# A nanobody against a BrnT family toxin

Target, a BrnT family toxin from Pseudomonadota: MDYIKKKEFEWDEDKNSKCKKLRGFQFKDITNAFLDPHRCITPDTRHDYGEERFELLAKHDEILFVVIYTFREEAIRIISARKANEREKKRYKNHAHYG

Starting binder, a nanobody: QVQLVESGGGLVQAGGSLRLSCAASGFTFRINVMHWYRQAPGKEREWVAAISGSGALTHYADSVKGRFTISRDNAKNTVYLQMNSLKPEDTAVYYCNVNLLPIRSGNDNYWGQGTQVTVSA

This is the structural model for those sequences.
């Protein structure tokens, strides 16, 4: 019997439902983007959110996504997600790679 | 200070197995995605595998799928790479890697010193 694993990702269900309705995918469908070895992560400083937020630019199933997230104690909280635009696709391609 | 220390490399015959370890310190291990990379002589460093903070999600390069397994033990701040059915083309220096979320300015990308894996025919 496997041990119950602690939840790694969380989100506001209203935002998830809006994403599903408006954009055709759920936050759970794109969590693998966090494993993309070529992802770009930058601080999201567009507003004073009262917490540190970050932008993930990363691929899932060959589609490039922009994911806004923050850290909670033991989870990554997904705040919003959308498909990348052409400028963001260029930024992903041009990102400095490891080593 | 961030440290990643790989161990477990060595010389092994083709078809054999090795288990690599990477001991991590100086950052919040349990929330960060960990990666393994490798670099063969005269070649560019290539990505091998990734594992999410909880260990629930894993991803592998096509060249190693079905043969390598990434895992982690968050109580020991250690990530592992179980390498089975080894081939001579797996010969490389293997590196543990983390790209920390920007606790500091910019993206913080850290590498271990590497551990040599040599697979003889």
């Amino acid at each position: 019997m496997d041990y119950i694993k602690k939840k790694e990702f969380e989100w506001d269900e209203d935002k998830n439902s809006k994403c599903k309705k408006l954009r055709g995918f759920q936050f759970k469908d794109i969590t693998n983007a966090f494993l993309d070895p070529h992802r770009c992560i930058t601080p999201d400083t567009r507003h004073d959110y009262g917490e540190e937020r970050f932008e993930l630019l990363a691929k899932h199933d060959e589609i490039l996504f922009v994911v806004i997230y923050t850290f909670r104690e033991e989870a990554i909280r997904i705040i919003s997600a959308r498909k990348a635009n052409e400028r963001e696709k260029k930024r992903y391609k041009n990102h400095a790679h490891y080593g | 200070q961030v440290q990643l220390v790989e161990s477990g490399g060595g010389l092994v015959q083709a078809g054999g197995s090795l288990r690599l370890s990477c001991a991590a310190s100086g950052f919040t291990f349990r929330i960060n995605v960990m990666h393994w990379y490798r670099q063969a002589p005269g070649k560019e460093r290539e990505w091998v595998a990734a594992i999410s903070g909880s260990g629930a999600l894993t991803h592998y390069a096509d060249s190693v799928k079905g043969r390598f397994t990434i895992s982690r033990d968050n109580a020991k701040n250690t990530v592992y790479l179980q390498m089975n059915s080894l081939k001579p083309e797996d010969t490389a220096v293997y590196y543990c890697n983390v790209n920390l979320l920007p606790i500091r300015s910019g993206n913080d990308n850290y590498w271990g010193q590497g551990t040599q894996v040599t697979v003889s025919a």

The site combines hydrophobic residues, including target L35, I41 and F71, with charged E8 and R39. Initially, the binder's CDR1 touches F71, L35 and P37, CDR2 lies against E8, F9, T31 and L35, and CDR3 meets R39, I41, F54 and F71.

All structures and binding outcomes here are computed predictions, not measurements. Numbering is sequential along each chain rather than by an antibody scheme. Substitutions are always in the binder, and each variant is made from and compared with the current lead.

## CDR3 and the surface around target L35

In simulations of the complex, N99D/I103R is predicted to bind more favorably than the starting design. Binder N99 packs against target R39 and forms a backbone hydrogen bond with it, whereas D99 forms a salt bridge. R103 replaces an isoleucine without steady contacts, lying along target I41 and hydrogen bonding to its backbone. Either gain could outweigh the lost contact between binder H35 and target P37. This variant becomes the current lead.

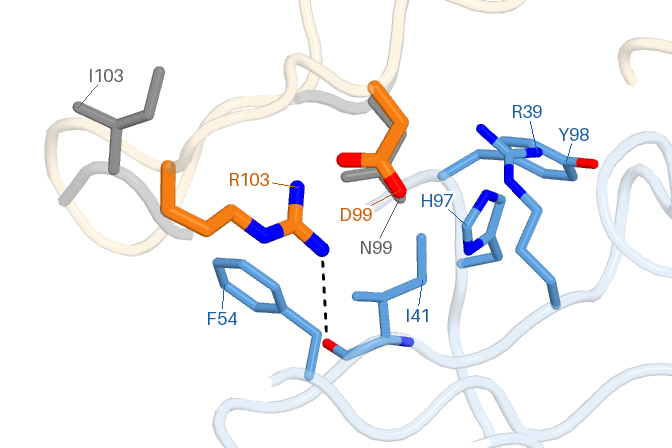
N99D/I103R near target R39, I41 and F54, with old side chains gray, new ones orange and target residues blue. In every panel, a dashed line is a polar contact in that particular model; the text goes by what most predictions agree on, which may be fewer bonds.

For A50L/N109T, predicted binding is greatly impaired. Binder A50 rests against target L35, while N109 has no steady partner. The variant has no reliable bound structure, so crowding by the larger leucine is only an inference.

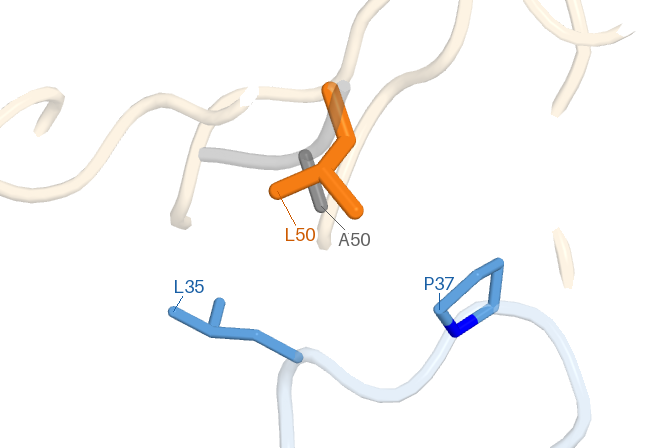
A50L beside target L35 and P37.

R103W/N109F, compared with the current lead, produces roughly equivalent predicted binding. W103 trades arginine's hydrogen bond to the target I41 backbone for backbone-mediated bonds with F34 and Y69, and packs among F34, I41, Y69 and I76. Position 109 stays unengaged. The broader contact brings no evident benefit, and the lead stands.

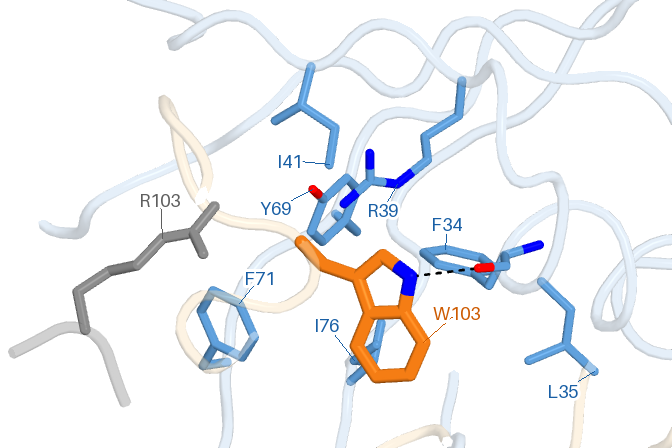
R103W among target F34, I41, Y69 and I76, with the old binder laid onto the new pose.

Incorporating S52N/L101F is expected to reduce affinity sharply. In the lead, binder S52 hydrogen bonds to target E8, and L101 sits against I41, Y69 and F71. Both replacements are larger and may fit poorly, but no dependable complex emerges to show whether either does.

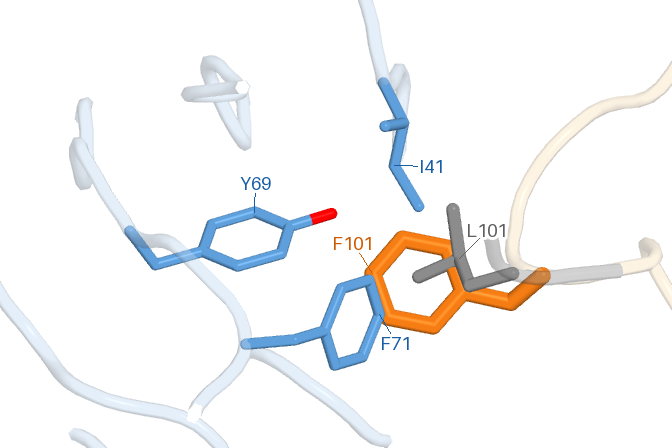
L101F near target I41, Y69 and F71.

## CDR1 and CDR2 at target F71 and E8

Under I31Y/I51A, the modelled interface becomes weaker. Y31 retains isoleucine's contact with target F71, adds packing on E73 and hydrogen bonds to the R72 and E73 backbone. Binder position 51 only grazes target L35, before and after. These contacts do not explain the decline, though shortening I51 might loosen the nanobody's own core.

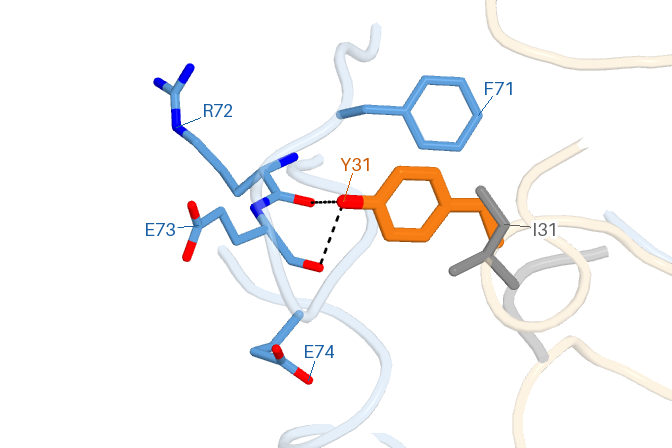
I31Y beside target F71, R72, E73 and E74.

In simulations, S52E/L57I is predicted to bind far less favorably than the current lead, with no convincing placement on the target. Glutamate replaces a hydrogen-bond donor to target E8 with a like charge. Isoleucine moves the branch point of binder L57, which packs against target F9 and T31. Either could disturb CDR2.

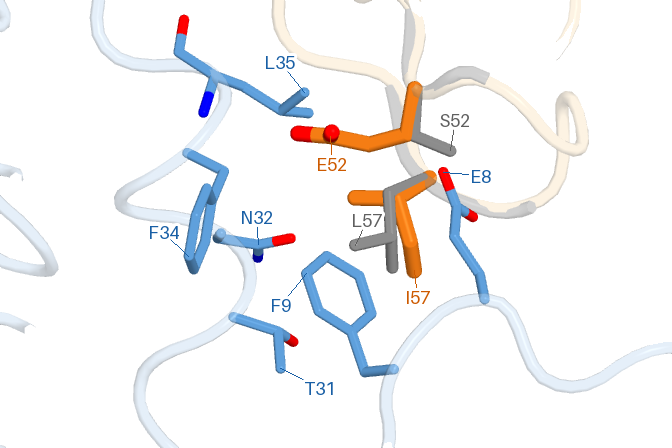
S52E/L57I near target E8, F9 and T31, with the variant laid onto the earlier design's pose.

The prediction for S54D/L57M is severely impaired binding. Binder S54 packs against target E8 and hydrogen bonds to it through both backbone and side chain. Aspartate could repel E8, while methionine changes the shape offered to F9 and T31. The resulting structure is too uncertain to separate these effects.

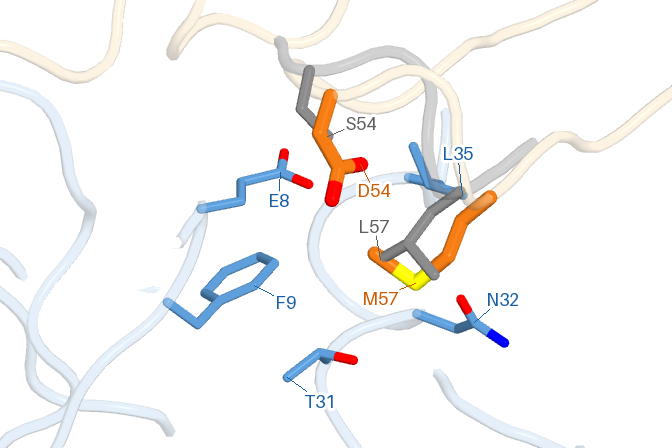
S54D/L57M near target E8, F9 and T31.

S54E/A56P/L57F produces much looser predicted binding than the current lead, again without a trustworthy complex. Another acid replaces the serine at target E8, proline constrains the backbone where binder A56 brushes E8, and a ring replaces the leucine at target F9 and T31. No single cause can be assigned.

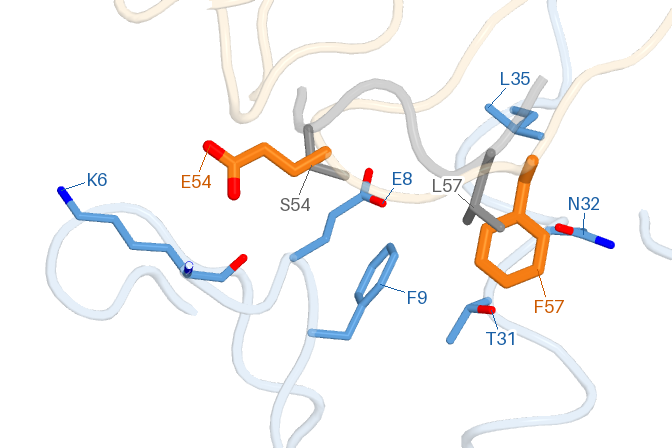
S54E and L57F near target E8, F9 and T31.

## Across the three loops

Incorporating I31Y/R103W is expected to reduce affinity. Y31 now contacts target E74 instead of F71. W103 gives up arginine's hold on target I41 to lie against P43 and F54, and binder L101 loses I41 and Y69. Both rings settle differently from their earlier appearances, suggesting that neither has a well-defined niche.

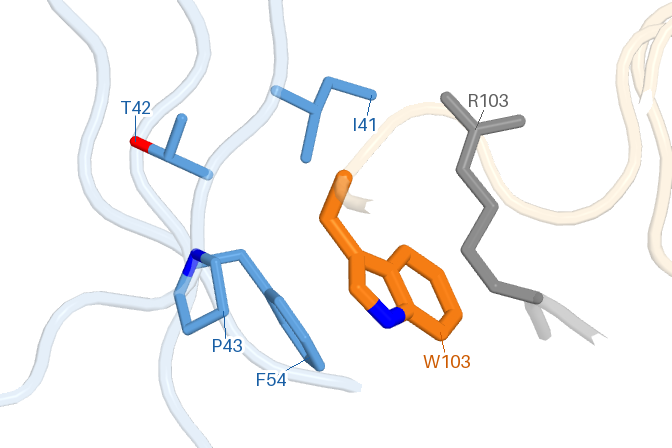
R103W near target I41, P43 and F54, with the old binder laid onto the new pose.

Under I31H/A50M/T58Y, the computed interface becomes far weaker, and its geometry is uncertain. Histidine places a polar ring where binder I31 meets target F71. Methionine and tyrosine add bulk where binder A50 packs on target L35 and T58 skims it, so crowding is plausible.

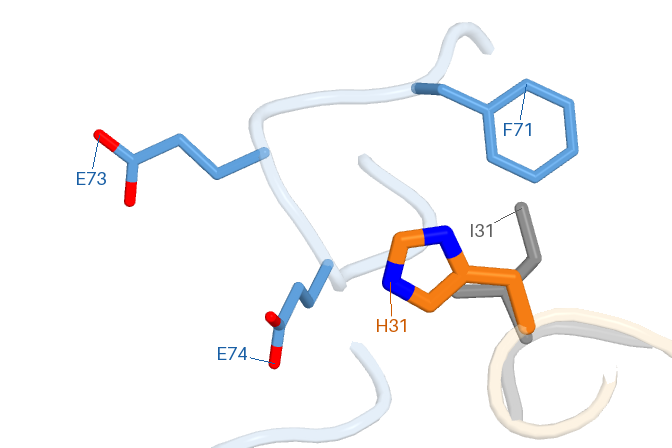
I31H near target F71, E73 and E74, with the variant laid onto the earlier design's pose.

In simulations, A50Y/H59D/P102F is predicted to bind much less favorably and finds no reliable position. Binder A50 and H59 both cover target L35, and the variant brings a large ring and a charge to that nonpolar contact. The effect of replacing binder P102, which only brushes target F71, cannot be separated from theirs.

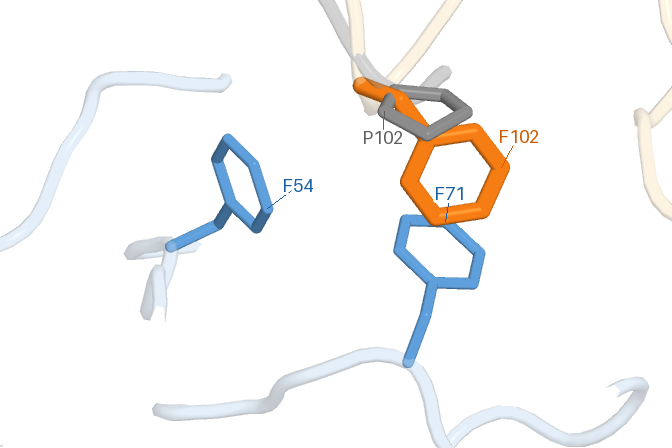
P102F near target F54 and F71, with the variant laid onto the earlier design's pose.

For R30G/L57A, predicted binding is impaired. Glycine removes binder R30's salt bridge to target E74. Alanine gives up leucine's packing on F9 and T31 and merely grazes N32 and L35. Binder V33, H35 and P102 gain contacts with target F34, P37 and F71, respectively, but apparently do not compensate.

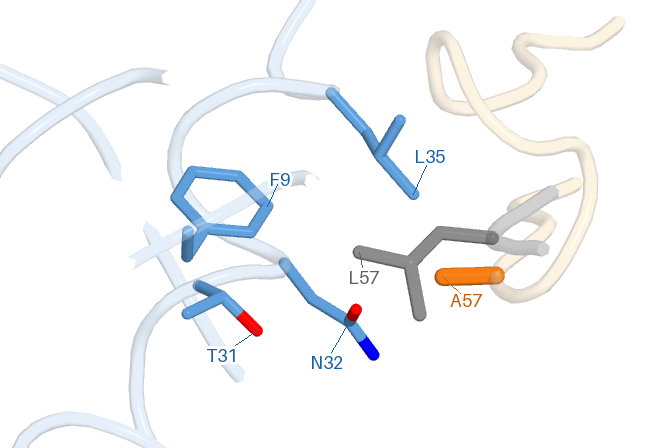
L57A near target F9, T31, N32 and L35.

A50I/S54N, compared with the current lead, produces far looser predicted binding and no credible complex. A branched side chain replaces the alanine against target L35, and an amide replaces the hydroxyl bonded to E8. Every enlargement of binder A50 has accompanied such a collapse, consistent with limited room, although none is tested alone.

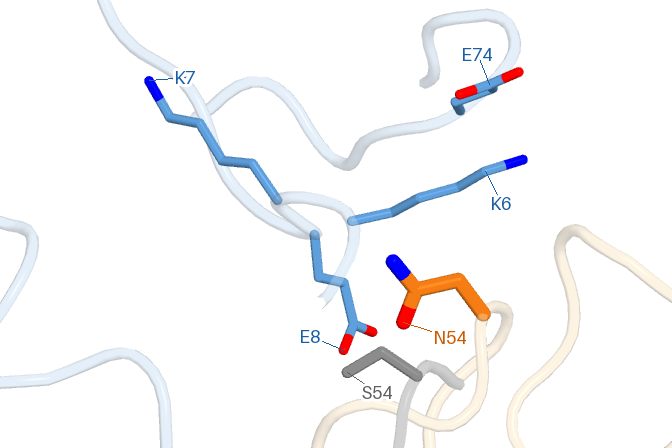
S54N near target K6, K7, E8 and E74.

## The target's aromatic patch and its flanks

Incorporating A56D/P102S is expected to boost affinity greatly. S102 packs against target F71, which proline only brushed. Binder L101 gains a backbone hydrogen bond to target Y69 but loses its I41 contact, and binder R103 loses its hydrogen bond to I41. D56 brings a like charge close to target E8, ordinarily a penalty. Removing proline may let CDR3 settle better, but the contacts do not fully explain so large a gain. Both substitutions enter the current lead.

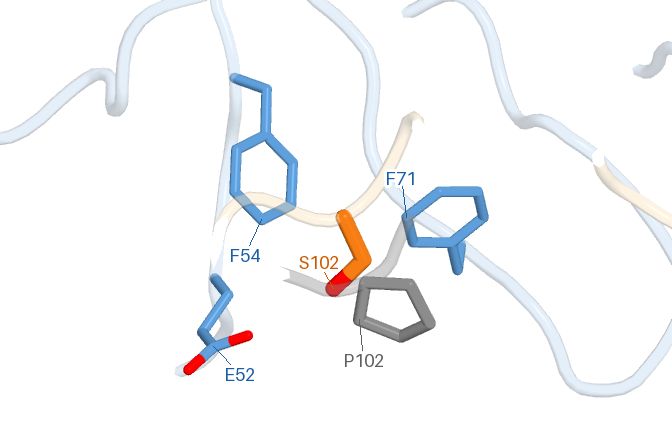
P102S near target E52, F54 and F71.

Under S54Y/L57F, the modelled interface becomes weaker. Y54 spreads across target K6, K7, E8 and E74 and hydrogen bonds to the E74 backbone. It keeps the backbone bond to E8 but loses serine's side-chain bond. F57 touches the same target residues as leucine: F9, T31 and L35. The lost hydroxyl interaction may matter more than the added surface.

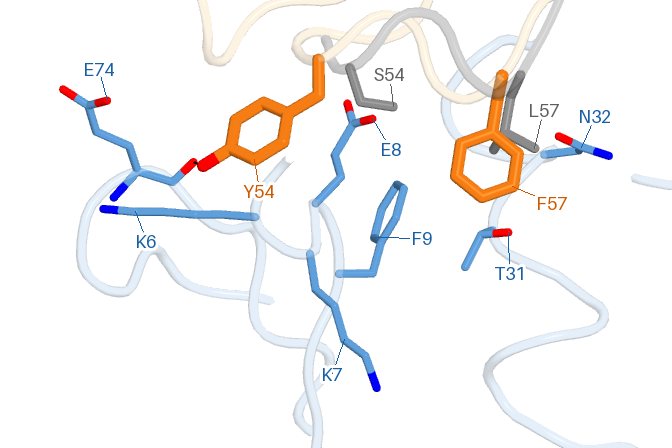
S54Y/L57F near target K6, K7, E8, F9, T31 and E74.

In simulations, R30K/H35Y/S102Y is predicted to bind more favorably than the current lead. K30 preserves the salt bridge to target E74 without arginine's close approach to positively charged K6. Y35 keeps histidine's hydrogen bond to target R39, adds bonds to the L35 and D36 backbone, and packs against L35, P37 and R39. Y102 extends serine's F71 contact to target F54 and E52, hydrogen bonding to the latter.

Elsewhere, binder R103 gains packing on target I41, D56 moves clear of E8, and L57 loses F9. Both tyrosines seem suited to surfaces that mix polar and nonpolar groups, though no substitution can be credited individually. All are retained.

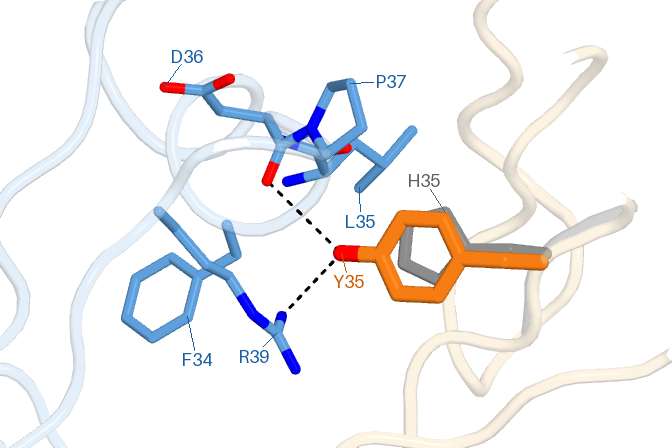
H35Y beside target L35, D36, P37 and R39.

## What the target asks of a binder

The best design overall carries R30K/H35Y/A56D/N99D/P102Y/I103R. Its modelled interface is confident, and its predicted binding is far better than that of the starting nanobody.

Final sequence: QVQLVESGGGLVQAGGSLRLSCAASGFTFKINVMYWYRQAPGKEREWVAAISGSGDLTHYADSVKGRFTISRDNAKNTVYLQMNSLKPEDTAVYYCNVDLLYRRSGNDNYWGQGTQVTVSA

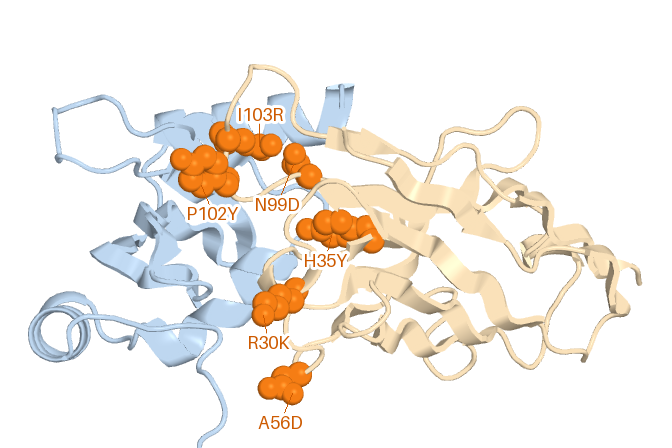
The final complex, with the target pale blue, the binder pale orange and side chains that differ from the start as orange spheres.

The predictions favor covering the target's hydrophobic surface while satisfying its polar borders. Binder I31 and L101 supply aliphatic packing around target F71, with L101 also reaching F34, Y69 and I76. Binder V33, a small A50, L57 and H59 surround target L35, and framework W47 covers P37.

At the borders, the predictions favor tyrosines at binder positions 35 and 102, a positive charge at 30 facing target E74, and a compact G53 and S54 against target E8. Binder R103 suits the backbone of target I41. Binder D99 holds target R39, in the final model through a backbone hydrogen bond rather than a salt bridge.

The predictions disfavor variants that enlarge binder A50, replace S52, S54 or L57, or put a ring at position 31. Because substitutions are tested in combination, these cautions apply to individual positions only by inference.